# A helical minibinder on an HK97 gp10 family protein

The surface the binder covers is a largely hydrophobic stretch of helices, bordered by a strand and by scattered charged side chains. It belongs to an HK97 gp10 family phage protein from Burkholderiales. The binder has 94 residues, and its third helix supplies most of the contacts.

Target sequence: MSVFRADLDLRGFHAKTNRAEAVFGRTLDRFVSRGAHEFAREEKLQAPKAFSAMTQSIAVQQNGTADYSVVPTARYAEAVEKGGKPHLAPLLPLYLWLKYTKRVSDEKELRARTYGLRRFIAKHGTKANPFVNRTRIKMQGRVVRLVRDGVAAATQEAFGK

Starting binder: DKKEKALKKYEKKVKKQIKKIAKKEKKLMNIDDIVEEVADAVADGDDGDSALSWIRRYARKVKKPMGSIFDLIRELGDTLEELLAELAALDAED

Co-folded model of the target and the binder:
Amino acid sequence: MSVFRADLDLRGFHAKTNRAEAVFGRTLDRFVSRGAHEFAREEKLQAPKAFSAMTQSIAVQQNGTADYSVVPTARYAEAVEKGGKPHLAPLLPLYLWLKYTKRVSDEKELRARTYGLRRFIAKHGTKANPFVNRTRIKMQGRVVRLVRDGVAAATQEAFGK
Amino acid sequence: DKKEKALKKYEKKVKKQIKKIAKKEKKLMNIDDIVEEVADAVADGDDGDSALSWIRRYARKVKKPMGSIFDLIRELGDTLEELLAELAALDAED
């Protein structure tokens, strides 16, 4: 399309340009949003099953038009992804994890396992489980295709009219 | 004639602006280069963000070039308005 082929009547030129940009943004946003939600669904499937609170914390966040993040909002998600060095972990999170994730109902057993897990982490640290990177590897092609299709559709809607 | 000089001046500027718009449009429609650039950056692990936010990087790499196209189109509009204003001023000199 040639912009210079318009007649010399420039009334509404900037308004038409602003409308085209808005249409482009809305159209691209639909495709990027779909990609983000598909990624989040896969990330939940890839997340370690022992970490149900972290899996439930995986959220799609819109930062602006066609600008999305898919992040686990649980504060220990990065430690699960990258693993951790030996350290003295707080007891309460380990207790709650064992109680609700491993369904340990006997209080004496729960306390014993909580302290045992803390000792293990203090001695050995935690092994990396890079579930976000696995999701990226699996979904990268699909997300790229959606973005490509989104650009094509947005260009058509903004300039094809 | 003074009007002819003005038209030649703005014709050169407008041709340059249209060429810039066409180059940016071609680059955006060739999205494979953009996709490859983002994929290489993510694979190298050289972003300041964790792997947890990589999808946002693709969106930003597309959004910037398109914003540039709309800015260039607005600049072209401004240039054409300047031409019309100069022509009107030359008509009023008499």

All structures and all shifts in binding described here are computed, and none has been checked by experiment. Each step alters binder residues in the working design, the best so far, and its changes are carried forward only where stated.

## Helix 3 and the ends of the interface

The first step puts serine in place of Ala51, which grazes target Val132, and leucine in place of Tyr58, which grazes target Gln140 and Val144. The variant scores above the start and becomes the working design. Ser51 makes the same faint contact, while Leu58 packs on target Val147, perhaps fitting this aliphatic surface better, though the changes are not tested separately.

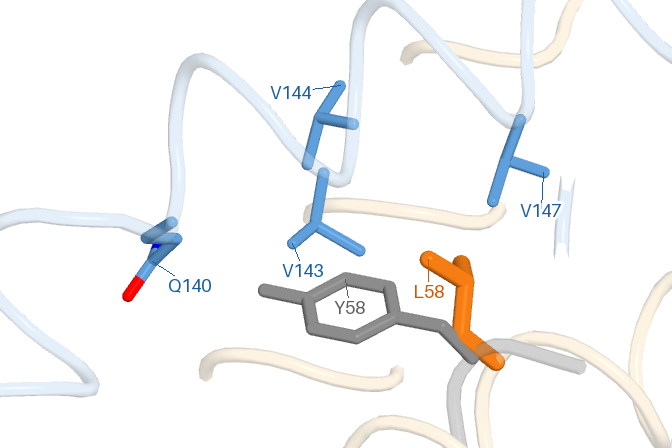
Leucine in place of Tyr58 near target Val144 and Val147, with the old side chain gray, the new one orange and target residues blue. Here and below, any dashes link polar atoms that lie close in one sampled model; the description keeps to bonds found in a majority of the models.

Next comes tryptophan in place of Ile73, which rests on target Phe13, Thr17 and Phe159, with isoleucine in place of Gly77, just touching target Phe13 and His14. The pair is predicted to be deleterious. Ile77 gains packing, but Trp73 only brushes Thr17 and binder Asp78 loses its hydrogen bond to target His14, which suggests crowding.

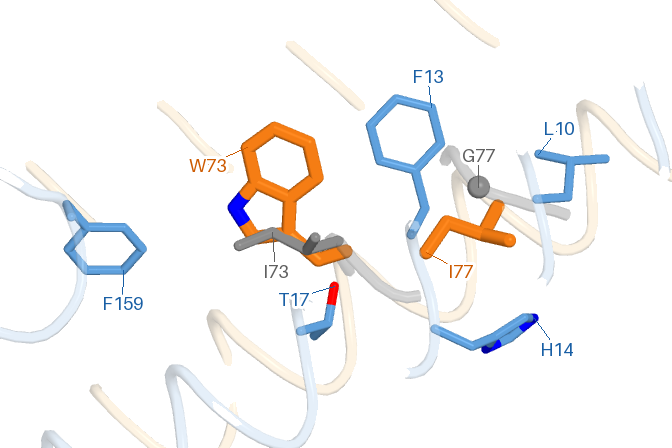
Changes at positions 73 and 77 beside target Phe13, His14 and Thr17.

Tyrosine in place of Leu7 and leucine in place of Glu11 alter two residues lying against target Phe4. The predicted effect is neutral. Neither newcomer holds a steady contact, so this peripheral packing seems dispensable.

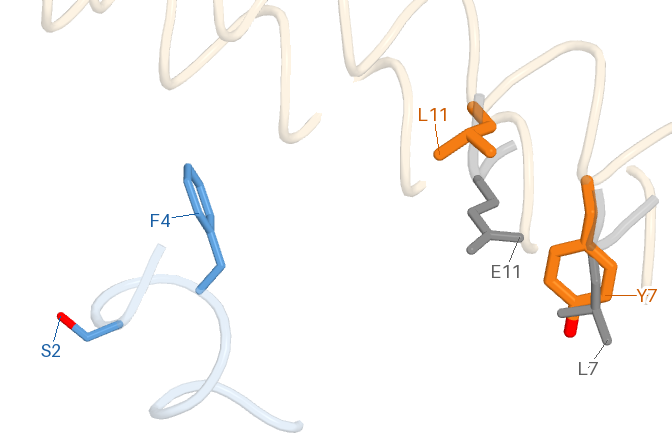
Tyrosine in place of Leu7 and leucine in place of Glu11 near target Phe4.

## The strand and the surface around target Phe39

The fourth step places glutamine at Asp32, leucine at Val35, glutamine at Val42 and asparagine at Arg56. The old residues contact target Arg148, Val144, Arg136 and the strand, respectively, with Asp32 and Arg56 forming salt bridges, the latter to target Asp67. This variant scores below the working design. Both bridges give way to hydrogen bonds, a plausible cost that Leu35's added packing may not repay.

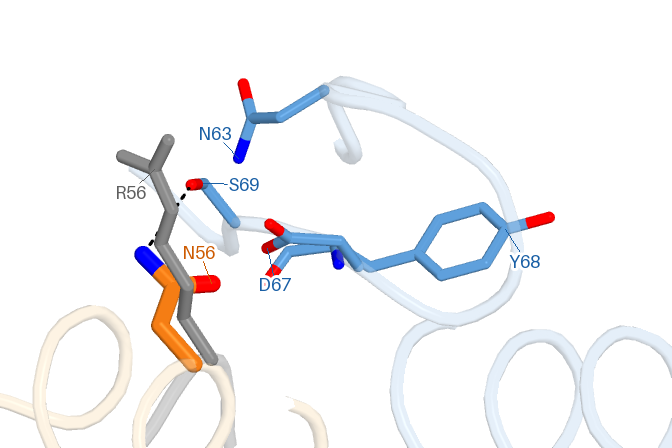
Asparagine in place of Arg56 beside target Asn63, Asp67 and Ser69.

Phenylalanine in place of Ile55, which packs on target Phe39, comes with lysine in place of Leu7, on target Phe4, and glutamate in place of the noncontacting Asp33. Together they are predicted to be harmless, but no more. The ring reaches into a pocket lined by target Val32, Gly35, Ala36, Phe39, Tyr68, Val70 and Val143. Binder Leu58 leaves target Val147, possibly offsetting that gain.

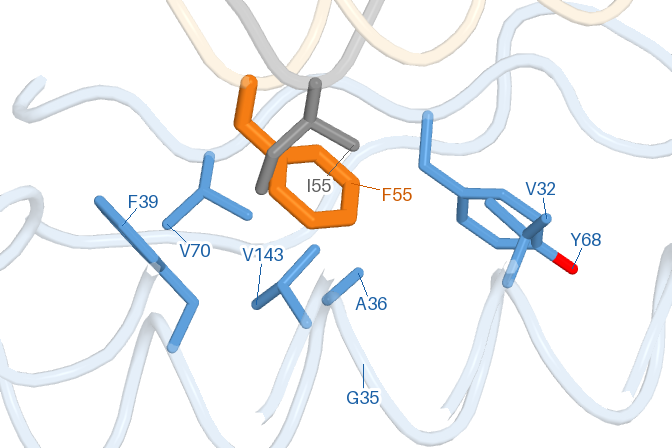
Phenylalanine in place of Ile55 among target Val32, Phe39, Tyr68 and Val143.

The same change at Ile55 is then joined by lysine in place of Met29, barely reaching target Val151, and proline in place of Ile31, packed on target Val147 and Arg148. The result scores level with the working design. The ring occupies the same pocket, but both Pro31 and Leu58 lack the earlier packing on target Val147, which may cancel any benefit.

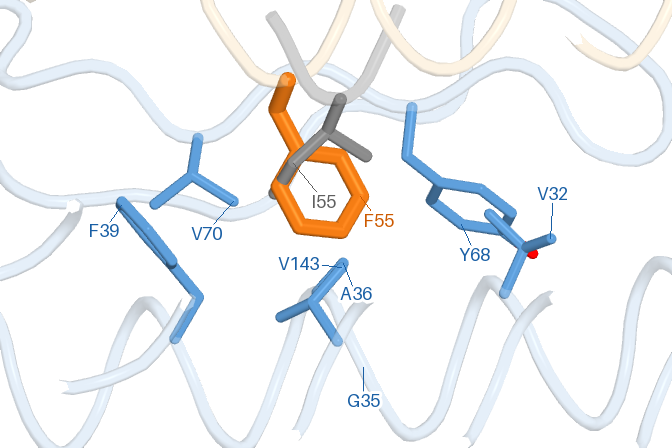
Phenylalanine in place of Ile55 near target Gly35, Ala36, Phe39 and Val70.

## The patch at target Phe24 and the polar rim

Step seven puts isoleucine in place of Ser51, near target Val132, and arginine in place of Phe70, which covers target Ala20, Glu21, Phe24 and Phe159. It is predicted to be severely harmful. The binder can no longer be placed reliably, perhaps because a charged group suits this largely nonpolar patch poorly.

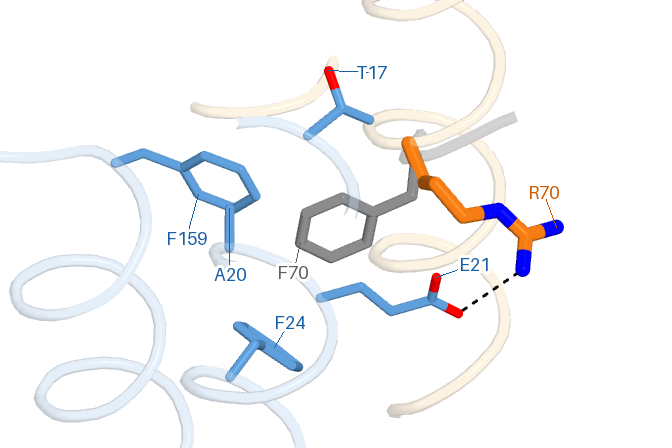
Arginine in place of Phe70 near target Glu21, Phe24 and Phe159.

Tyrosine in place of Asp32, the partner of target Arg148, accompanies glutamate in place of Ala59, which skims target Val32, Ala66 and Asp67. The prediction is neutral. Tyr32 trades the salt bridge for packing on target Val144 and Arg148. Glu59 hydrogen-bonds to the backbone of target Tyr68 but approaches the like charge of Asp67, so gains and losses may balance.

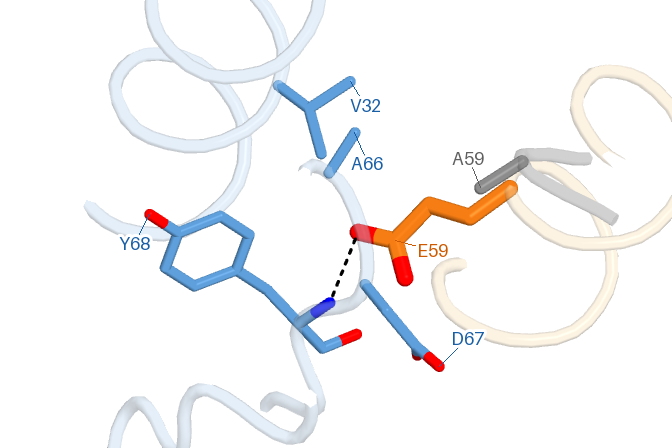
Glutamate in place of Ala59 beside target Asp67 and Tyr68.

Step nine introduces threonine at Ser51, isoleucine at Arg56, leucine at Arg74 and lysine at Leu84. Ser51 and Leu84 touch target Val132 and Leu10, while the arginines pair with target Asp67 and Glu21. The set is predicted to be deleterious. The binder shifts, and Ile56 lies against target Phe39 and Val143. Losing both salt bridges and Arg74's hydrogen bond to target Asn18 is a likely cause.

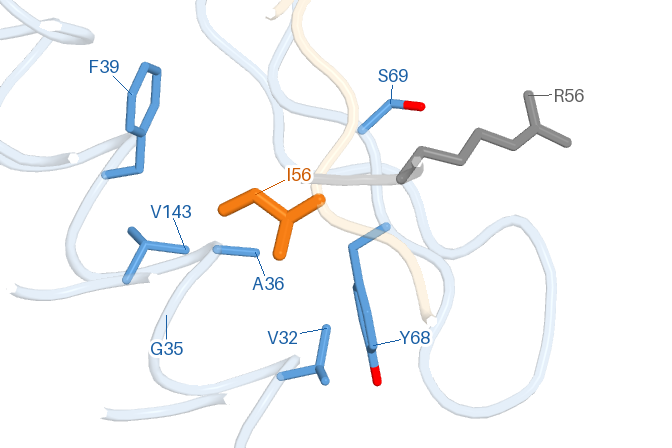
Isoleucine in place of Arg56 near target Phe39, Tyr68 and Val143.

Isoleucine in place of the strand-binding Arg56 returns, now with alanine in place of Leu80, on target Phe4 and Leu10, and lysine in place of Glu81, near target Leu10 and His14. The variant scores below the working design. Ile56 meets target Ala36 but cannot pair with Asp67, and Ala80 scarcely reaches the target. Either loss could matter.

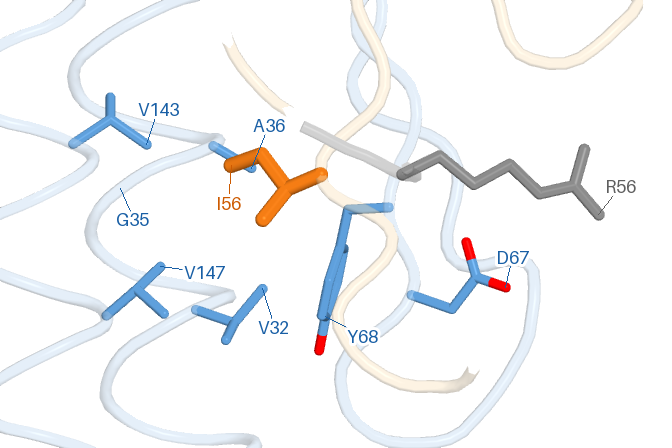
Isoleucine in place of Arg56 near target Ala36, Asp67 and Tyr68.

The next step puts phenylalanine in place of both the noncontacting Tyr10 and Glu11, which touches target Phe4. It also puts aspartate in place of Phe70, on target Phe24, and asparagine in place of Arg74, paired with target Glu21. The design scores far below the working one, and its position on the target is uncertain. Aspartate would leave the nonpolar patch uncovered and might repel Glu21.

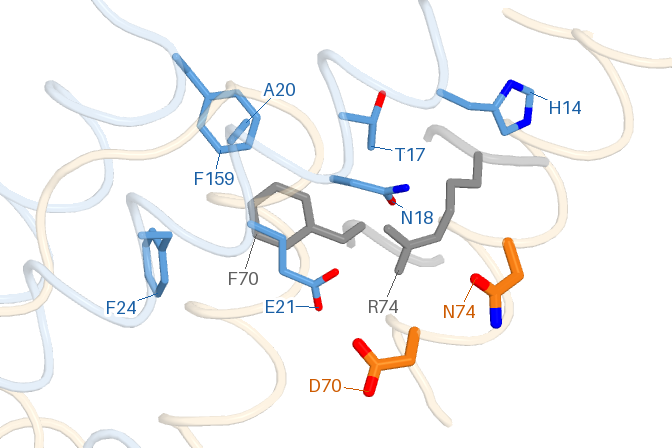
Aspartate in place of Phe70 and asparagine in place of Arg74, overlaid on the earlier pose near target Asn18, Glu21 and Phe24.

Step twelve is chemically conservative: glutamate in place of Asp32, bridged to target Arg148, isoleucine in place of Val42, on target Arg136, and threonine in place of Val62, grazing target Leu28, Val147 and Val151. It is predicted to be harmful. The bridge survives, Ile42 loses contact and Thr62 packs on Val147. These small differences offer no clear explanation.

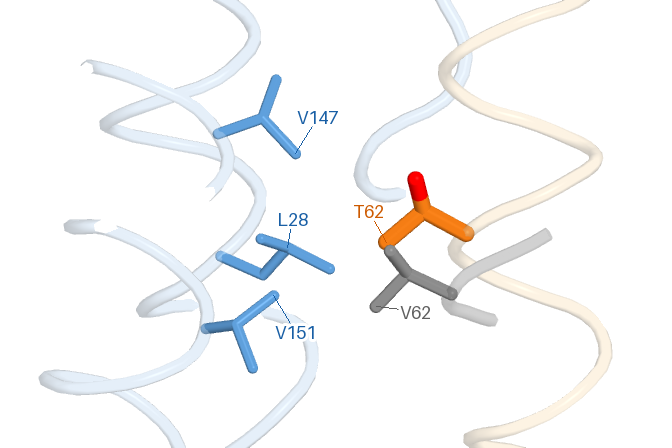
Threonine in place of Val62 near target Leu28, Val147 and Val151.

Histidines then go in place of Phe70 and Arg74, which span the target from His14 to Phe24. They come with methionine in place of Glu11, on target Phe4, and leucine in place of Ile31, on target Val147 and Arg148. The predicted effect is strongly deleterious, with no dependable binding mode. Histidine's small polar ring probably reproduces neither phenylalanine's packing nor arginine's reach.

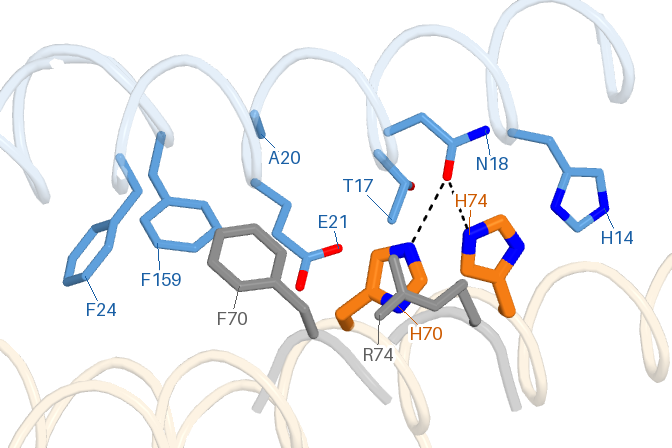
Histidines in place of Phe70 and Arg74 near target His14, Glu21 and Phe24.

## The central pocket and its flanks

Step fourteen combines phenylalanine in place of Ile55, on target Phe39, with lysines in place of Met29, near target Val151, and the noncontacting Pro65. It scores far above the working design and replaces it. Phe55 fills the pocket, binder Ile31 gains target Val144, and neither lysine makes steady contact. The same ring gave no net gain twice before, so the contacts alone do not explain the result. Removing a proline may steady helix 3, but that change is never isolated.

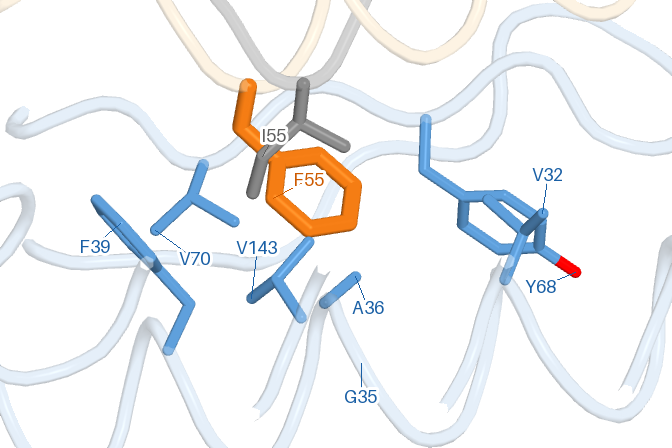
Phenylalanine in place of Ile55 among target Val32, Ala36, Phe39 and Tyr68.

The following step places asparagine at Val35, threonine at Met66, arginine at Gly67 and tyrosine at Ile73. The first three old residues touch target Gln140, Phe24 and, faintly, Glu21, while Ile73 lies on target Phe13, Thr17 and Phe159. The set is predicted to be helpful and is carried forward. Asn35 hydrogen-bonds to Gln140 and packs on target Val144, Thr66 retains Phe24, Arg67 only skims Glu21, and Tyr73 rests on Phe159. The new hydrogen bond may contribute, as may replacing a flexible glycine within a helix.

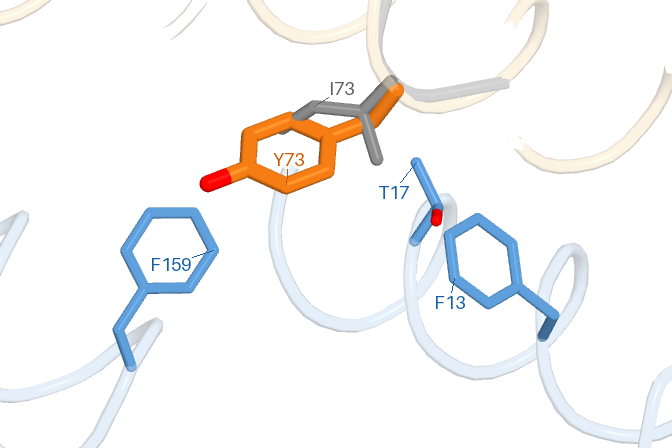
Tyrosine in place of Ile73 near target Phe13, Thr17 and Phe159.

Isoleucine in place of Leu52, on target Glu78, Glu81 and Val132, is paired with tyrosine in place of Phe55 in the pocket. The pair scores below the working design. Ile52 adds target Pro72, and Tyr55 hydrogen-bonds to the backbone of target Val32 and Ala36. Burying a hydroxyl may cost more than those bonds return, and binder Ile31 also loses target Val144 and Val147.

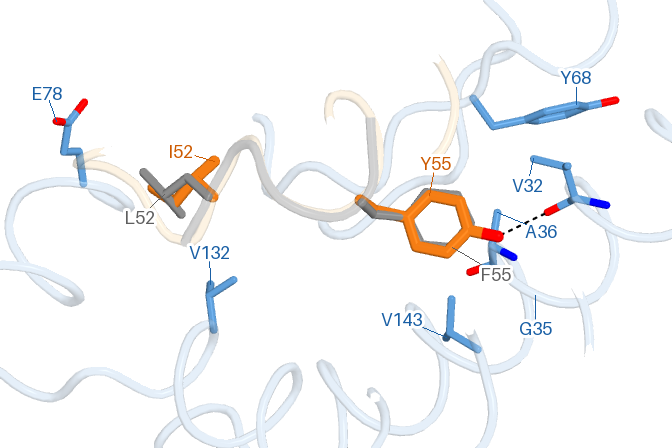
Tyrosine in place of Phe55 and isoleucine in place of Leu52 near target Val32, Ala36 and Val132.

Step seventeen brings tyrosine to Leu7, aspartate to Leu28, leucine to Phe70 and glutamate to Gly77. Leu7 currently has no steady contact, Leu28 packs on target Val151, Phe70 covers the patch at target Phe24, and Gly77 grazes target Phe13 and His14. The changes are predicted to be very harmful. Tyr7 and Glu77 gain contacts, but Leu70 misses target Ala20 and Phe24, Asp28 loses its packing, and binder Asp32 parts from target Arg148. Weakened anchoring at both sites is a likely reason.

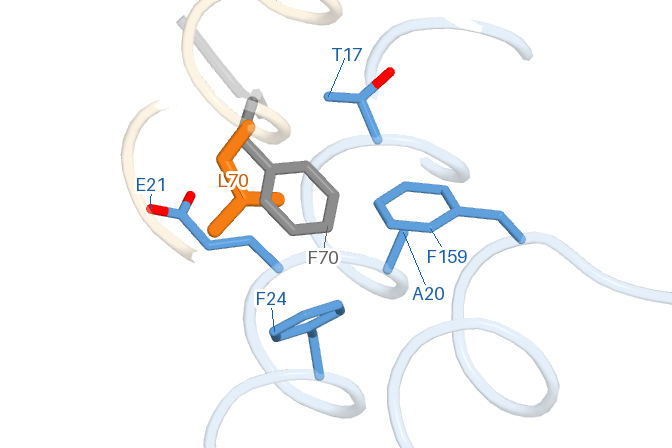
Leucine in place of Phe70 near target Ala20, Phe24 and Phe159.

Leucine in place of Val62, on target Val147, comes with alanine in place of Thr66, on target Phe24, and aspartate in place of the noncontacting Leu87. The variant scores far below the working design. Ala66 still meets Phe24, but Leu62 barely reaches Val147 and the binder shifts. Binder Ile31 loses its valine contacts and Asp32 its salt bridge, suggesting that side-chain size here affects how helix 2 sits.

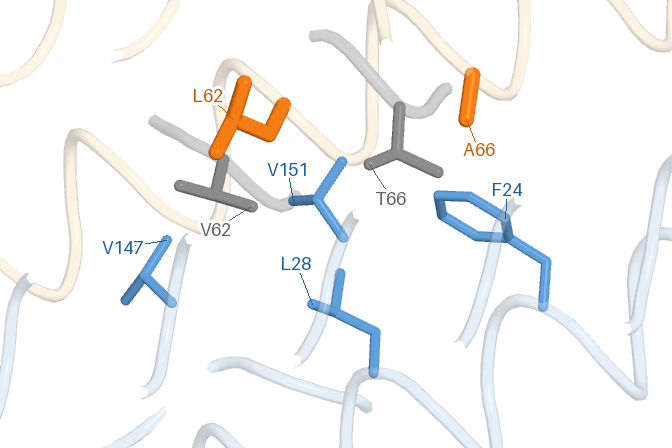
Leucine in place of Val62 and alanine in place of Thr66 near target Phe24 and Val147.

## The interface as a whole

The best design is that of step fifteen, which includes the changes from steps one and fourteen. It scores far above the start, and its interface is predicted with confidence.

Final binder: DKKEKALKKYEKKVKKQIKKIAKKEKKLKNIDDINEEVADAVADGDDGDSSLSWFRRLARKVKKKTRSIFDLYRELGDTLEELLAELAALDAED

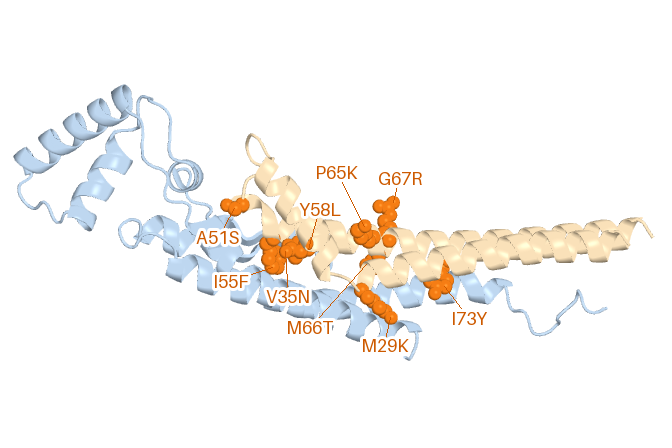
The final complex, with the target pale blue, the binder pale orange and side chains that differ from the start as orange spheres.

Because changes always come in groups, preferences at single positions are inferences. The predictions favor an aromatic core: Phe70 on target Phe24 and Phe159, and, in a suitable background, Phe55 in the pocket at target Phe39, beside the untested Trp54. Aliphatic Leu28, Ile31 and Val62 cover target Val144, Val147 and Val151, while Leu80 and Leu84 meet target Leu10. At the rim, the predictions favor long, positive side chains, with Arg56 facing target Asp67 and Arg74 facing target Glu21. Asp32 pairs with target Arg148, though tyrosine appears tolerable there, and Asn35 offers a hydrogen bond to target Gln140.

The predictions disfavor every tested set that replaces Phe70 or either of those arginines, enlarges Gly77, adds a hydroxyl to Phe55 or alters Val62. Extra contacts are not expected to help when they come at the expense of these anchors.